A minibinder for ribosomal protein mL53, swap by swap

Target, large ribosomal subunit protein mL53 from Penicillium (possibly one domain of it): MISFALENPKTDQFTSRQPPCGPSHHQPQTATMTIPLATITSFRTAYNPFSRASRPCRLFLGMLRTPDTIPTSSPTHIDIQVKQLARTSTESPTMTVGFKGGKELTLDVGKRGLKIGDVIEEVSRVGRALQREASLKN

Starting design, an 86-residue minibinder: MSFKELYAKIIKKYGLEPDENLEKIAKEFYEASKKKRKNYGIAYFYGFHLAISGIPIEFSKEEWEEIMSFSEEELDELDEIIEKYA

Predicted starting complex, target first:
Amino acid sequence: MISFALENPKTDQFTSRQPPCGPSHHQPQTATMTIPLATITSFRTAYNPFSRASRPCRLFLGMLRTPDTIPTSSPTHIDIQVKQLARTSTESPTMTVGFKGGKELTLDVGKRGLKIGDVIEEVSRVGRALQREASLKN
Amino acid sequence: MSFKELYAKIIKKYGLEPDENLEKIAKEFYEASKKKRKNYGIAYFYGFHLAISGIPIEFSKEEWEEIMSFSEEELDELDEIIEKYA
Repeated sequence: MISFALENPKTDQFTSRQPPCGPSHHQPQTATMTIPLATITSFRTAYNPFSRASRPCRLFLGMLRTPDTIPTSSPTHIDIQVKQLARTSTESPTMTVGFKGGKELTLDVGKRGLKIGDVIEEVSRVGRALQREASLKN
Repeated sequence: MSFKELYAKIIKKYGLEPDENLEKIAKEFYEASKKKRKNYGIAYFYGFHLAISGIPIEFSKEEWEEIMSFSEEELDELDEIIEKYA
């Protein structure tokens, strides 16, 4: 239950021609597709790359590799560790996302049947909460 | 760009060893791309390469946007190609 987050209310009609500006309310409806990469410091994953269940891990891994996150000298570098399971493995794919401040989010992608959209949504929720906390401490 | 040219560029850029099974997979992804979407098979081929080689592959903004637009059925078709060679 995530009645949480934001009074960022969009509301009713998805075909509305105006974005609800200003009233940062209520946003139950639309998960952002943008991951706050600046809040992520590490990513570890283990999966069988030939298994369909690993699709969200493979896709999310691609999202994390950008010109700003690959160089180790970059302030936005993300440390990535991939454990490729054997092609015959039936082990459930998993991932762990590490955030600034030491928080970690572990997702058992296989057992939960997560899709890439689910992963993006969960990671973004944590990242946005961290951004809000950082703003308040400013 | 022809498939042969694309495959050769990827092999050279990432220092991969040529492999007949990998080339067959890449060709199927290339043909899927031509049938449905500009970057459909190529974007998944890059992701597959990253998963099995450990080589970092950057998705362009256009490639990422195309991947995010795929239906589950389209992604299933790509994964069927991968599973064929499991």

The site centred on a target helix bearing R52, R55, R58 and L59, flanked by loops with F50, R65 and R87, so it mixed positive charge with hydrophobic patches. The starting binder met it mainly with helices 3 and 5. All structures and changes in binding were computed, and none was checked by experiment. Each round applied swaps to the binder then standing as the running best.

The first round, F48Y+E72Q+E83Y, ranked far worse than the start. The binder's F48 had rested against target F50, while its E72 had formed salt bridges with target R55 and K115, and its E83 with target R52. The variant could not be placed reliably, but removing two acids opposite a basic surface was a plausible cause.

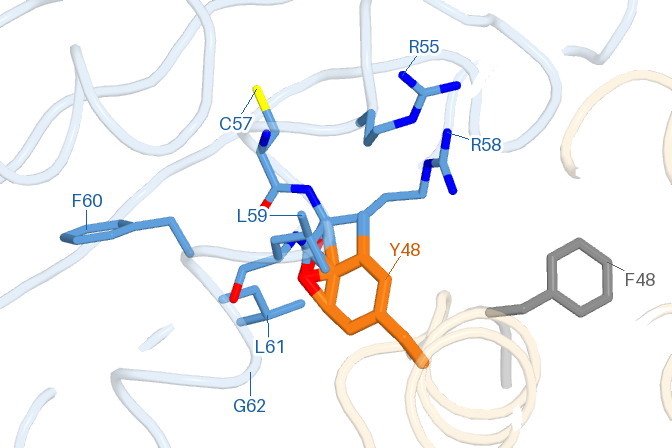
F48Y near target R58, L59 and L61, with the old side chain gray, the new one orange and target residues blue. Here and below, any dashes link polar atoms that lie close in one sampled model; the text follows the consensus of the predictions, so the two can differ.

Y44Q+S53L+D76T scored below the start. Binder Y44 had hydrogen-bonded to target R55 and touched L59, loop residue S53 had only grazed target Q84, and helix 5's D76 had paired with target R52 and R55. Threonine cannot replace that charge, though the binding arrangement was too uncertain to show what gave way.

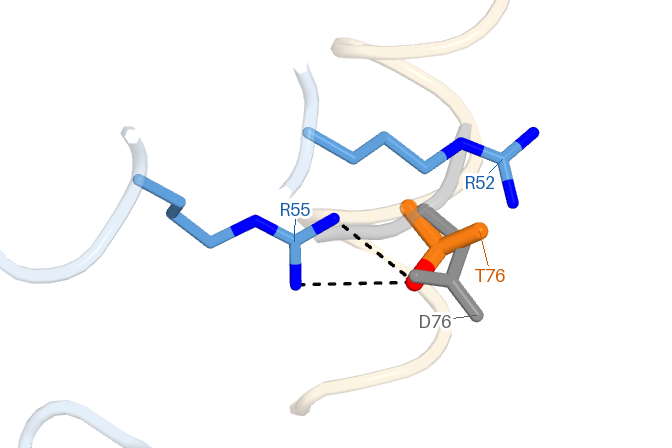
D76T beside target R52 and R55.

Y44L+S53T+I82L was less likely to bind than the start, by the model. Leucine lacks the hydroxyl that binder Y44 could offer target R55, whereas the swaps at 53, near target Q84, and at 82, against target F50, were conservative. Again no dependable complex emerged to separate their effects.

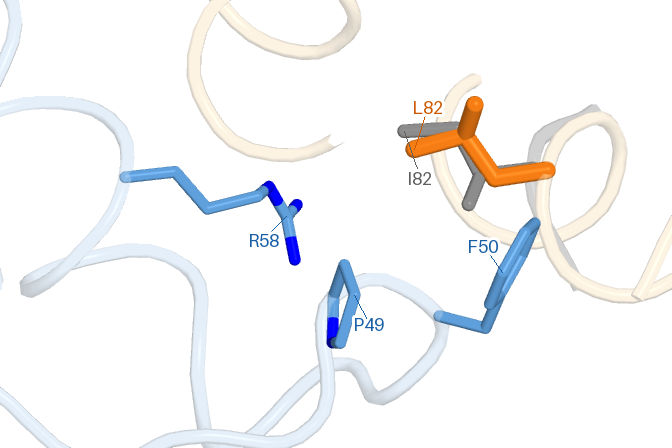
I82L with target P49, F50 and R58.

Round 4, N21E+Y40P+I82L, ranked better and became the running best. In helix 2, binder N21 had made no lasting contact, but E21 formed a salt bridge with target R87. Binder position 40 stayed off the interface, L82 kept the contact with target F50, and I25 joined it there, while a few contacts elsewhere faded. The new charge pair was an appealing explanation, although no swap was tested alone.

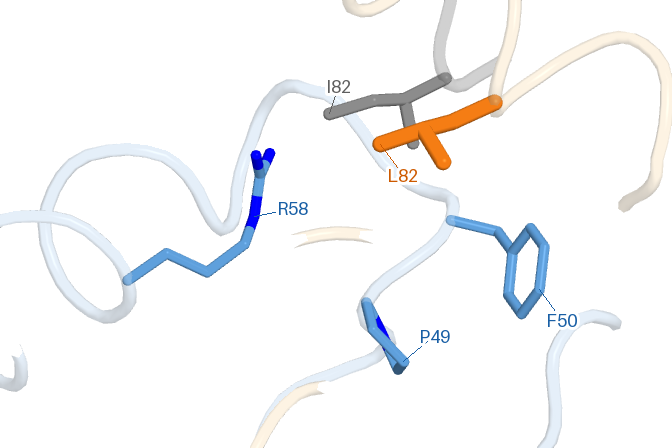
I82L next to target F50, with P49 and R58 nearby.

E21W+P56W+L75Y scored level with the running best and was not kept. Binder W21 traded the salt bridge for packing on target F50, which binder I25 left. In the loop, W56 reached target L61 and V82 as well as R65, and in helix 5, Y75 added target L59. The extra hydrophobic contact may have offset the lost charge pair.

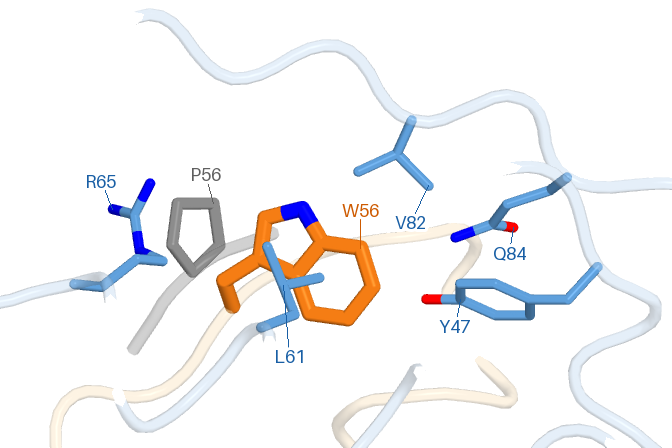
P56W among target Y47, L61, R65, V82 and Q84.

Y46W+E72T+L82A was predicted to weaken binding, and the binder shifted on the target. In helix 3, W46 leaned on target R58, which the tyrosine had only brushed. However, T72 lost the glutamate's salt bridge to target R55, and A82 offered target F50 a much smaller side chain. Either loss might have outweighed the gain.

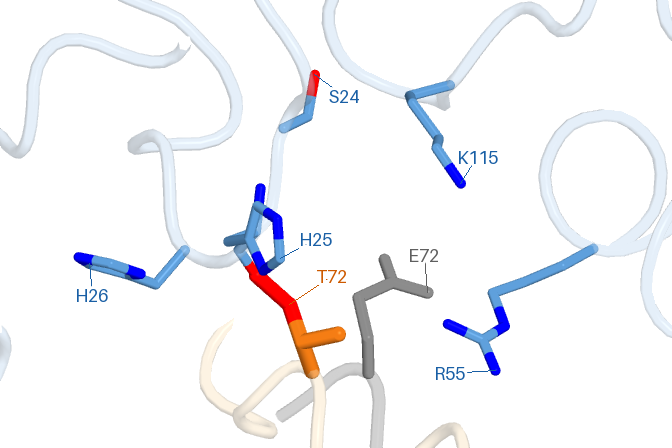
E72T near target R55 and K115.

E21N+L75F+L82I ranked worse than the running best. It restored the starting residues at 21 and 82: binder N21 hardly reached target R87, while I82 still touched target F50. F75 met target R55 much as leucine had. The missing salt bridge was the clearest loss, which supported a role for binder E21.

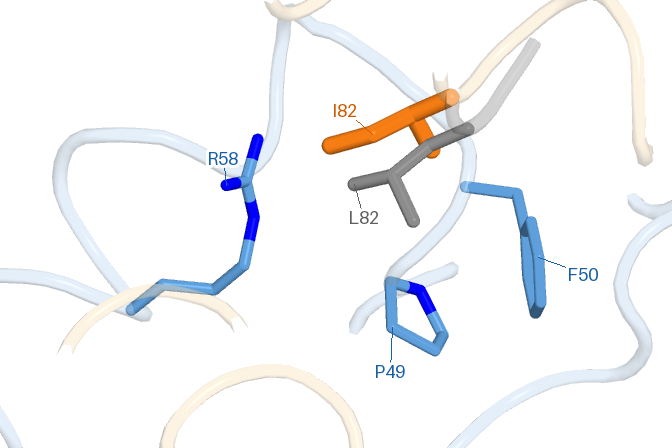
L82I alongside target P49, F50 and R58.

L50N+E58Q+L75F was predicted to strengthen binding, and all three swaps were carried forward. Binder L50 in helix 3 had by then only skimmed target P49, whereas N50 hydrogen-bonded to target R65. Loop residue Q58 touched target I70 in addition to P67, and this time F75 covered target L59 as well as R55. An amide suits an arginine neighbour and a ring can span adjacent side chains, but the credit belonged to the set.

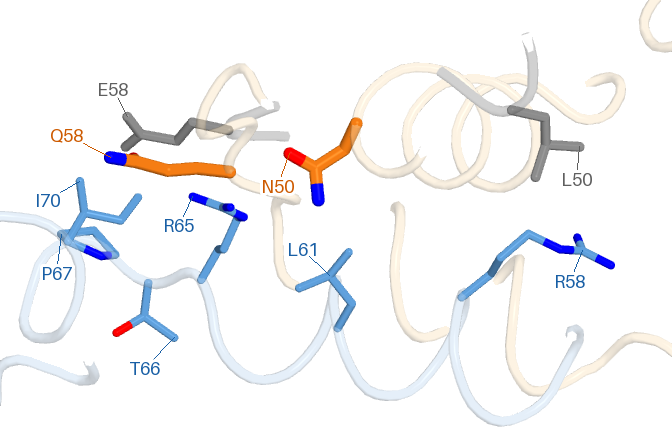
E58Q and L50N with target R58, L61, R65, P67 and I70.

E21R+I52K+Y85F scored far below the new running best. Binder R21 put a positive charge beside target R87 where a salt bridge had been. Loop residue K52 and helix 5's F85 kept their backbone hydrogen bonds, to target Q84 and R87 respectively, but both lost their predecessors' packing on target F50. Repulsion and a barer hydrophobic patch probably compounded each other.

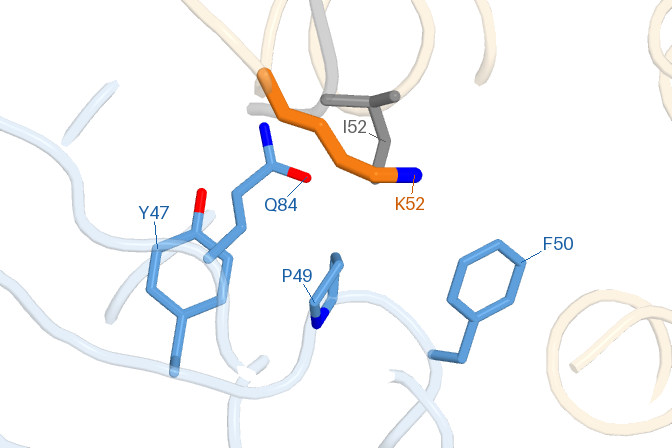
I52K near target Y47, P49, F50 and Q84.

Q58N+D79Y+E83D was much less likely to bind, by the model, and yielded no trustworthy complex. Binder D79 had bridged target R55 and R58, a job tyrosine has no charge for. The other swaps shortened side chains that had reached target P67 and I70 (from 58) and R52 (from 83), so lost reach may also have mattered.

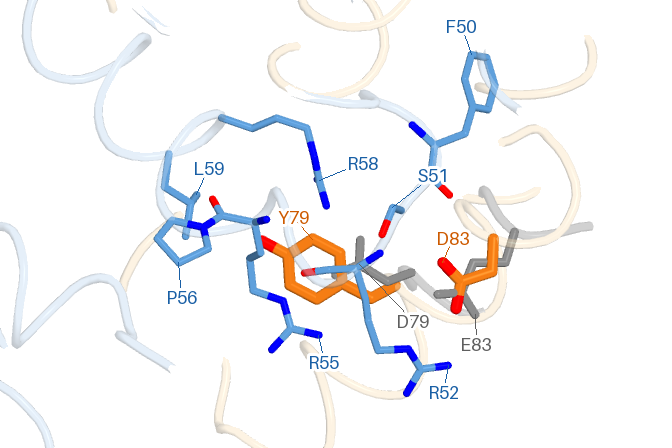
D79Y and E83D near target R52, R55 and R58, with the variant overlaid on the earlier design's pose.

F75R+D76T+E80S ranked far worse. Binder R75 kept the contacts with target R55 and L59 but brought positive charge to a basic surface. T76 retained only a hydrogen bond to target R55 in place of salt bridges to R52 and R55, and S80 gave up its own bridge to R52. Each swap made helix 5 less negative, the likely reason for the drop.

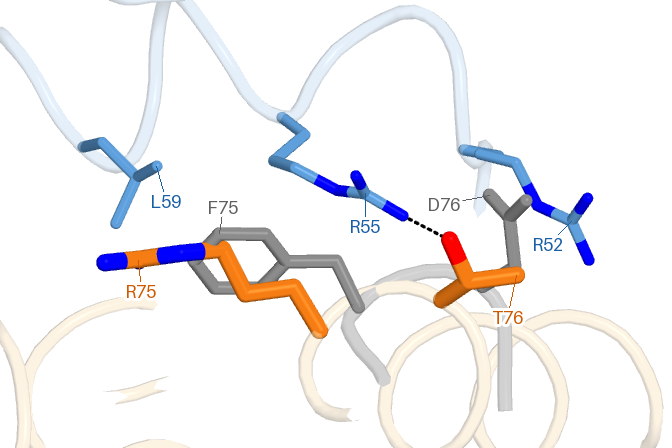
F75R and D76T facing target R52, R55 and L59.

W64M+F75E+Y85I was predicted to weaken binding greatly. It removed the binder's aromatic rings from target G62 and M63 (W64, in helix 4), R55 and L59 (F75), and F50 (Y85). No reliable structure resulted, but the added acid evidently did not rescue the design, suggesting that packing mattered alongside charge.

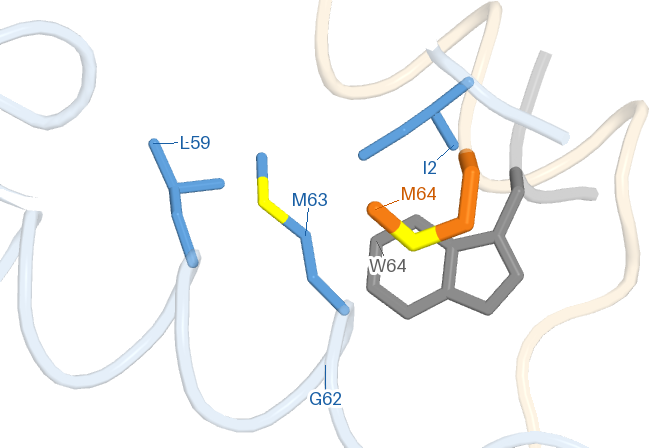
W64M with target L59, G62 and M63.

F48M+Q58N+E80Q scored below the running best, with the binder displaced. Neither residue at binder position 48 held a steady contact. The shorter N58 lost the packing on target P67 and I70, and neutral Q80 lost the salt bridge to target R52, so these two swaps were the more visible liabilities.

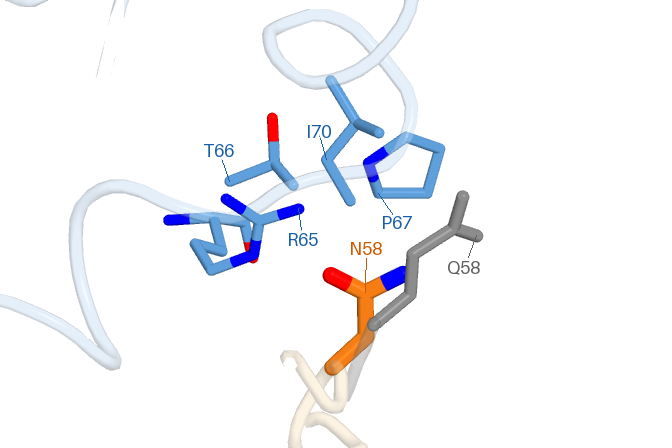
Q58N beside target R65, T66, P67 and I70.

With E21S+N50L+I52L the binder moved again and ranked worse. Its S21 lost hold of target R87, and L50 exchanged the hydrogen bond to target R65 for packing on R58. Binder L52 kept neither isoleucine's contact with target F50 nor its backbone bond to Q84. The one new contact apparently could not repay those losses.

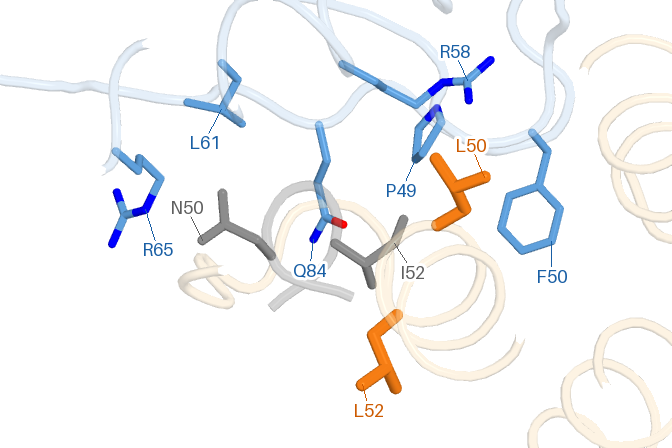
I52L and N50L near target F50, R58, R65 and Q84.

Y44L+F45H+S53P was more likely to bind, by the model, and took over as the running best. Binder positions 44 and 45 had no stable target contact before or after, so Y44L no longer removed the bond it had threatened in round 3. Where S53 had only grazed target Q84, P53 nestled against target Y47, P49 and Q84 and made a backbone hydrogen bond to R65. Proline's compact ring may have filled this spot while stiffening the loop, though indirect help from the other swaps remained possible.

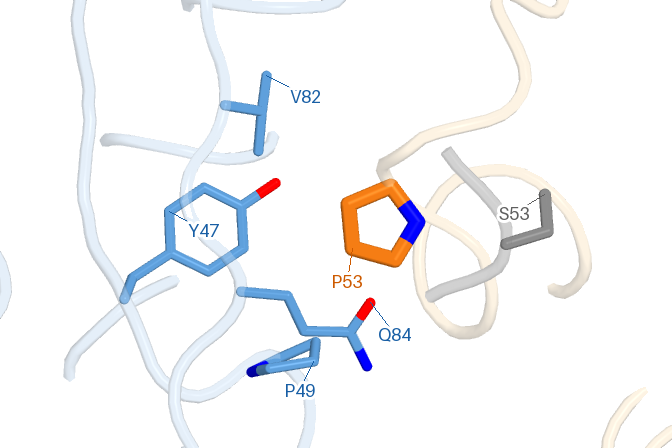
S53P among target Y47, P49, V82 and Q84, with the old binder overlaid on the new pose.

H49F+N50L+P53E scored far below that design. In helix 3, binder H49 had hydrogen-bonded to the backbone of target R58, and N50 now also bonded to that arginine; F49 and L50 could only pack there. Binder E53 touched target Q84 but lost Y47, P49 and R65. Specific polar bonds and a snug fit seemed hard to replace with bulk or charge.

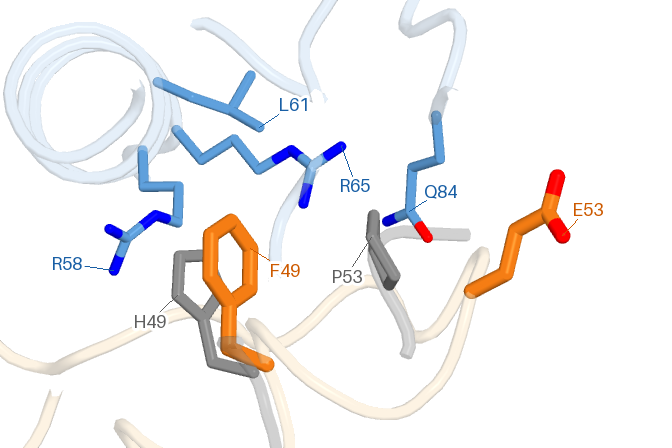
P53E and H49F near target R58, L61, R65 and Q84, with the old binder superimposed on the new pose.

P53V+E80S+L82F also ranked far worse, and the binder shifted. Its V53 scarcely touched target Q84, S80 lost the salt bridge to target R52, and F82 stayed on target F50. Hydrogen bonds gained elsewhere did not compensate. Valine's poor contact suggested that position 53 needed proline's shape beyond mere hydrophobicity, although the lost acid could also explain the result.

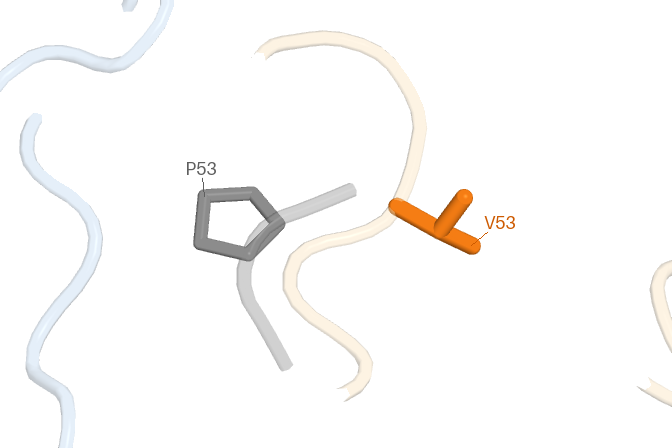
P53V, with the old binder overlaid on the new pose and no target residue near enough to draw.

The overall best came from round 15. It carried N21E+Y40P+Y44L+F45H+L50N+S53P+E58Q+L75F+I82L, scored far above the start and had a confidently predicted interface.

Final design: MSFKELYAKIIKKYGLEPDEELEKIAKEFYEASKKKRKNPGIALHYGFHNAIPGIPIQFSKEEWEEIMSFSEEEFDELDEILEKYA

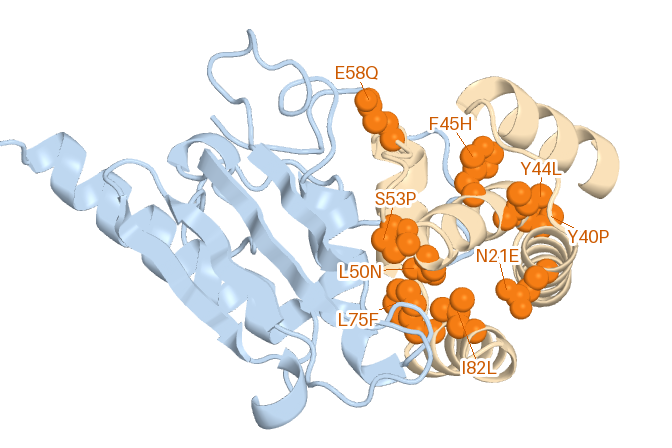
The whole final complex, with the target pale blue, the binder pale orange and side chains changed from the start as orange spheres.

The predictions favored an acidic helix 5, with binder E72, D76, D79, E80 and E83 facing target R52, R55 and R58, and another acid, E21, opposite target R87. Around these charges they favored hydrophobic cover: binder I25, L82 and Y85 on target F50, F75 on target R55 and L59, and W64 on target L59, G62 and M63. They also favored proline at binder position 53 against target Y47, P49 and Q84, hydrogen-bonding side chains at 49 and 50 beside target R58, and glutamine's reach at 58 toward target I70.

Designs tended to rank worse when they neutralized the acids, put positive charge near the target's arginines, stripped the interface of aromatic rings or replaced binder P53. Because swaps always came in groups, these preferences were inferences from patterns across rounds.